Nanobody variants against a Mycobacterium sulfate transporter

The target is a sulfate transporter from Mycobacterium, possibly a single domain of it: MTAQPYEQRLHCYEIDCAGARLDVQAHGLATVLRLRGEIDASNAGLVAQAIRRFVRLRAPLILDLSRVDYLGSAGLRVLLLIQDECRLARVHCGVVGGVALQRLTRLVTGLGLPLADSVGEALQLIRGSEKGPQRR

The starting binder is a nanobody, numbered sequentially rather than by an antibody scheme: QVQLVESGGGMVQPGGSLRLSCAASGFTFSDYDMSWVRRAPGKGPEWVSTILSFLGRPSYADSVKGRFTISRDNAKNTLYLQMNSLKPEDTALYYCATDGFKSPLGRAHWGQGTQVTVSS

All the structures and outcomes here are computed from a structural model, so they are plausible predictions that no measurement has verified.

Our first mutant, F54N/S103D, is far inferior to the starting design by the score. In the starting binder, F54 of CDR2 nestles among the target's L76, R77, L80, V108 and L111, while S103 of CDR3 hydrogen-bonds to the target's E38. The mutant has no reliable modelled pose. Asparagine probably fills that greasy patch poorly, and aspartate may repel E38, but we cannot separate the two effects. The start remains our baseline, the best design so far, on which each new mutant is built.

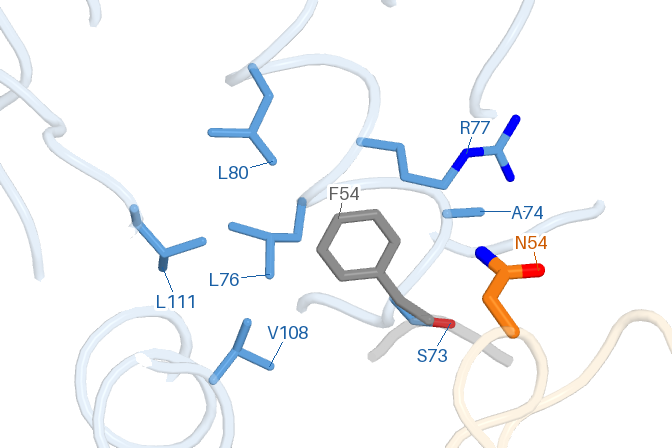
F54N beside target S73, A74, L76, R77, L80, V108 and L111, with the old side chain gray, the new one orange and target residues blue. Only one of the repeated predictions is pictured each time, with dashes for its possible hydrogen bonds; the text follows the consensus of the predictions, so the two can differ.

Next comes D99G, in CDR3, which is expected to enhance affinity. The aspartate hydrogen-bonds to the backbone of target A41, but it also presses against target D40, putting two negative charges together. Glycine only grazes target Y70. Nearby, the backbone of binder G100 gains a hydrogen bond to Y70 and binder F101 settles against target R103, while binder S103 loses its bond to E38. Relief from repulsion, perhaps helped by a more flexible loop, seems to outweigh the lost bonds. D99G joins the baseline.

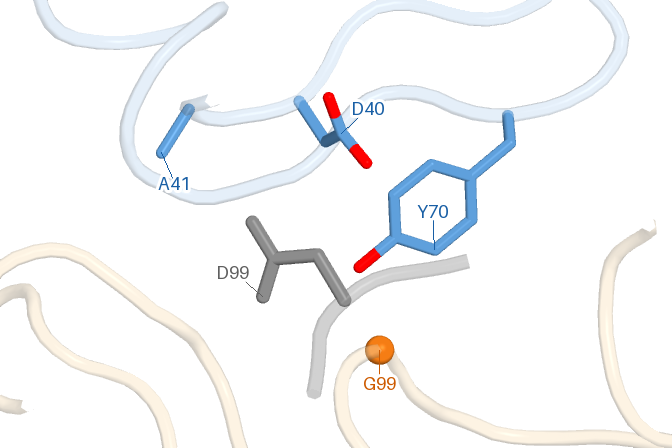
D99G with target residues D40, A41 and Y70.

The swap S53R, in CDR2, is expected to reduce affinity greatly. The baseline's serine bonds through its backbone to target S73 and R77, and through its hydroxyl to R77. With arginine, no dependable pose emerges. A long, positive side chain probably fits badly so close to this helix and its own arginine.

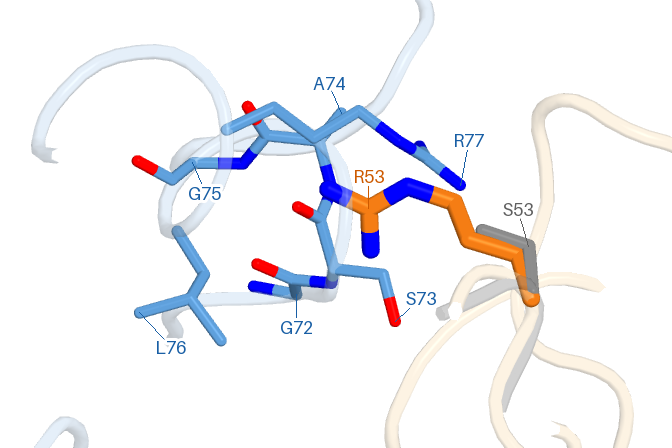
S53R laid onto the baseline pose, with target G72, S73, A74, G75, L76 and R77.

With D31P/S59A, the result is about level with the baseline by the score. In CDR1, D31 only brushes target A41 and R77, and proline rests against A41. In CDR2, alanine touches target L107 as serine does. Contacts at these positions change little, and neither swap is carried forward.

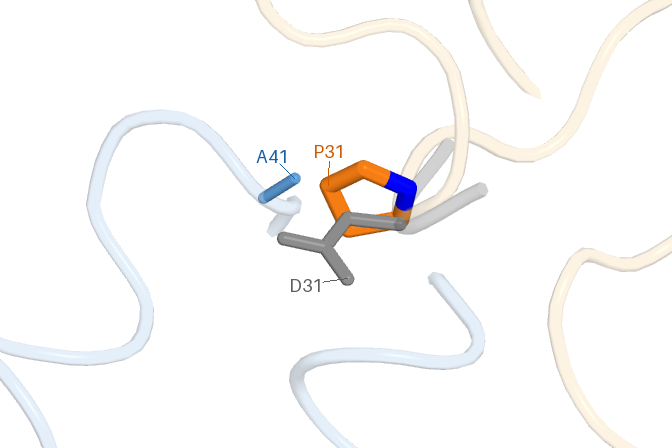
D31P next to target A41.

Now take L52N/G99H, which is far inferior by the score. Binder L52, in CDR2, lies against target L104 and L107, and binder G99 sits at the edge of target Y70. The mutant cannot be placed with confidence. A polar amide is a poor partner for two leucines, and histidine may crowd CDR3, so either swap could be responsible.

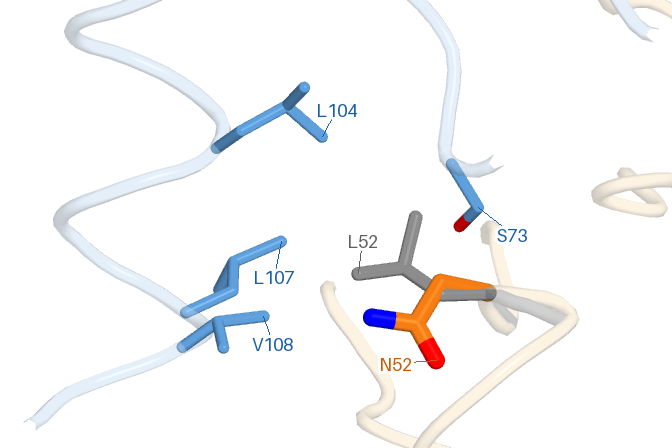
L52N superimposed on the baseline pose, with target S73, L104, L107 and V108.

For D33I/G56I, we expect a large reduction in affinity. D33, in CDR1, hydrogen-bonds to target Y70 and to both the side chain and backbone of target S73. G56, in CDR2, skims target L107 and V108. Isoleucine cannot make the aspartate's bonds, and it may strain the loop where it replaces glycine. Without a trustworthy pose, both explanations remain inferences.

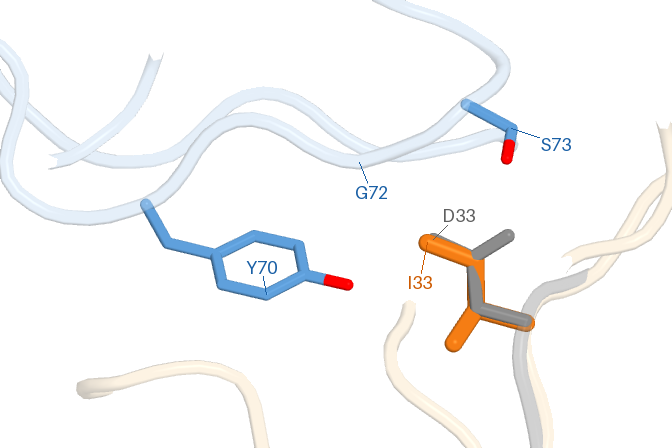
D33I laid onto the baseline pose, near target Y70, G72 and S73.

The mutant Y32M/L52S is much inferior to the baseline by the score. Binder Y32, in CDR1, leans on target A41, and binder L52 covers target L104 and L107. The swaps remove an aromatic ring and put a small polar group opposite the leucines. Lost packing is a plausible cause, though the mutant's placement is uncertain.

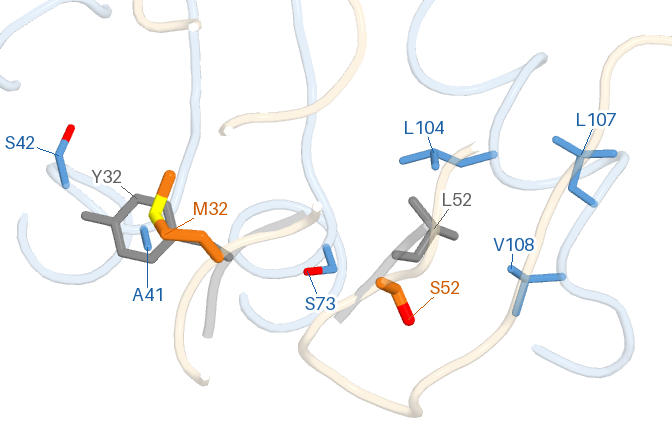
Y32M/L52S with target A41, S42, S73, L104, L107 and V108.

Two neighbouring swaps, L52Y/S53Y, are expected to reduce affinity sharply. They replace the leucine facing target L104 and L107 and the serine bonded to target S73 and R77. No convincing pose results. Two large rings may simply need more room than this closely fitted part of CDR2 has.

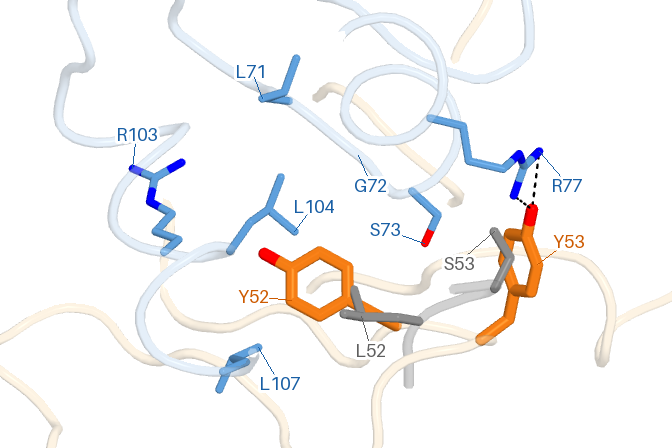
L52Y/S53Y among target L71, G72, S73, R77, R103, L104 and L107.

By the score, L52S/F54Y is far inferior, and again the binding pose is unresolved. Serine removes most of the side chain that meets target L104 and L107. Tyrosine keeps the ring of binder F54 but adds a hydroxyl, which may be costly to bury among target L76, L80, V108 and L111. Since L52S comes with it, we cannot tell whether tyrosine alone would be tolerated.

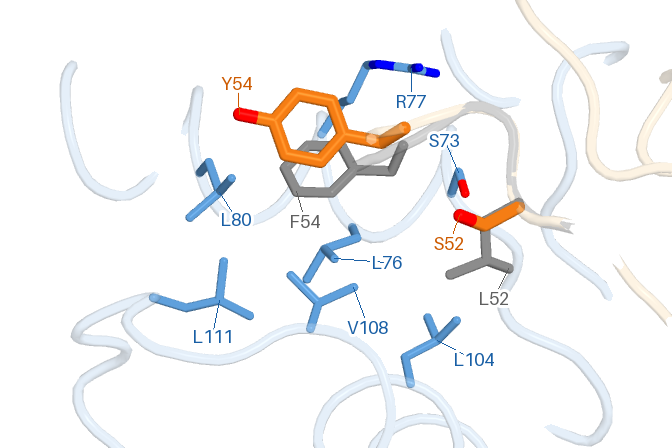
L52S/F54Y overlaid on the baseline pose, with target S73, L76, R77, L80, L104, V108 and L111.

We turn to S53H/G99L, which is expected to reduce affinity by a wide margin. Both swaps enlarge a small binder residue, one bonded to target S73 and R77, the other just reaching target Y70. The model offers no firm pose. Crowding would fit this result and the earlier bulky replacements at both positions, but we cannot divide the blame.

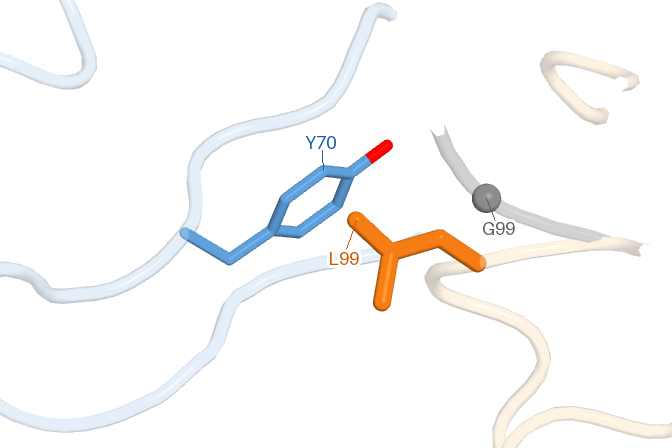
G99L laid onto the baseline pose, beside target Y70.

The single swap L52I is inferior by the score. Leucine reaches both L104 and L107 on the target, whereas isoleucine keeps only L107. Binder S53 gains a hydrogen bond to target S73, and binder K102 comes against target R103, but these do not make up the difference. The two side chains are equal in size and both hydrophobic, which suggests that shape matters here.

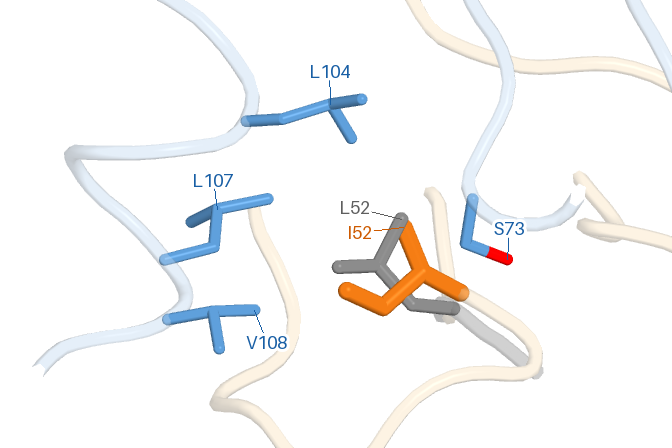
L52I with target S73, L104, L107 and V108.

At the same position, L52V is expected to reduce affinity. The shorter valine makes only glancing contact with target S73, L104 and L107. Binder K102 again meets target R103, while binder S53 loses a hydrogen bond to target R77. Valine and isoleucine both branch close to the backbone, and leucine, branching farther out, appears better able to span the two target leucines. The baseline still carries only D99G.

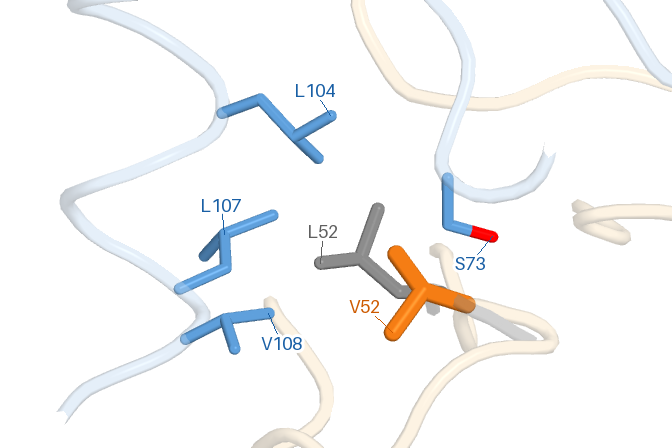
L52V with target S73, L104, L107 and V108.

Our next mutant, S59I/S103R, is superior by the score. In CDR2, isoleucine keeps the serine's contact with target L107 and offers it a greasier surface. In CDR3, S103 has no stable contact in the baseline, but arginine forms salt bridges with target E38 and D40 and lies against D40 and Y70. Binder Y32 also gains a hydrogen bond to the backbone of target S42, and binder K102 replaces F101 against the target's own R103. Either swap could account for the gain, and both enter the baseline.

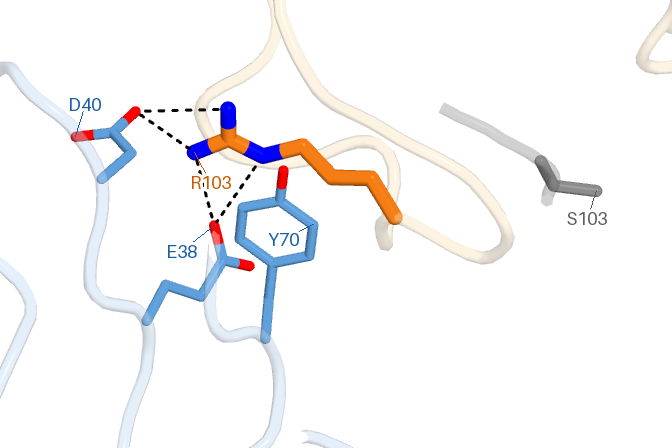
S103R, with the previous binder laid onto the new pose, beside target E38, D40 and Y70.

Then comes P58T/R103V, which is expected to enhance affinity. Binder P58, in CDR2, has no lasting contact, and threonine only grazes target L107. Valine gives up the arginine's salt bridges to target E38 and D40 but stays against Y70. Elsewhere, binder R57 gains packing with target L107, binder P104 with target Y70, and binder R107 with target D40, while binder D33 loses its bond to Y70. Closer packing may repay the lost polar contacts, particularly as R107 also pairs with the two acids. Neither swap is tested alone, and both are carried forward.

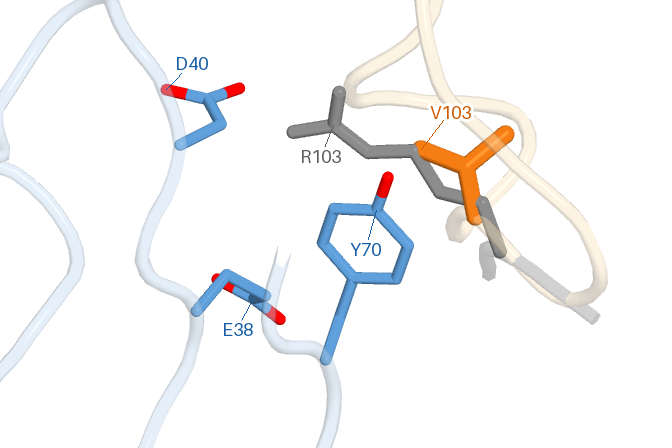
Binder swap R103V with target E38, D40 and Y70.

On this baseline, L52D is far inferior by the score. A charged carboxylate replaces the leucine facing target L104 and L107, and no credible pose remains. Burying a charge against hydrocarbon is probably costly, and the short side chain is unlikely to supply leucine's packing. The baseline keeps L52.

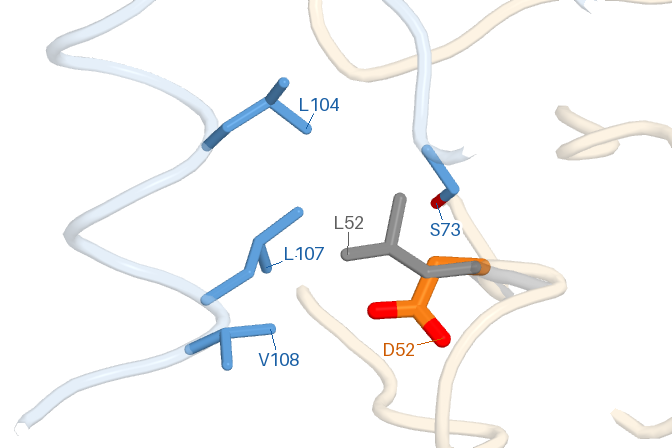
L52D with target S73, L104, L107 and V108.

The best design overall carries P58T/S59I/D99G/S103V relative to the start, and is far superior to it by the score. Its sequence is: QVQLVESGGGMVQPGGSLRLSCAASGFTFSDYDMSWVRRAPGKGPEWVSTILSFLGRTIYADSVKGRFTISRDNAKNTLYLQMNSLKPEDTALYYCATGGFKVPLGRAHWGQGTQVTVSS

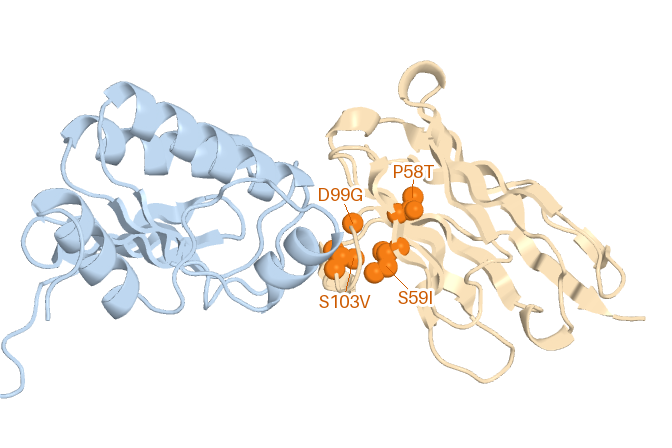
The whole final complex, with the target pale blue, the binder pale orange and side chains that differ from the start as orange spheres.

So what does this target want from a binder? Against its helices, the predictions favor well-fitted hydrophobic side chains in CDR2. Binder F54 occupies the patch around target L76, L80, V108 and L111, binder L52 spans target L104 and L107, and binder R57 and I59 add cover over L107. The case for leucine at 52 is the clearest, since even its close relatives fall short. Around target S73 and R77, the predictions favor short hydrogen-bonding side chains, the binder's D33 and S53.

At the target's loops, they favor binder Y32 against A41, a positive R107 opposite E38 and D40, and glycine at 99, with binder G100, V103 and P104 gathered around target Y70. Position 103 does not appear to need a charge. The things to avoid are an acid beside target D40, a polar or differently shaped residue at binder position 52, and a long, positive side chain at 53. With less certainty, because those swaps come in pairs, the predictions also argue against other bulky residues at 53 or 99, and against giving up D33 or F54.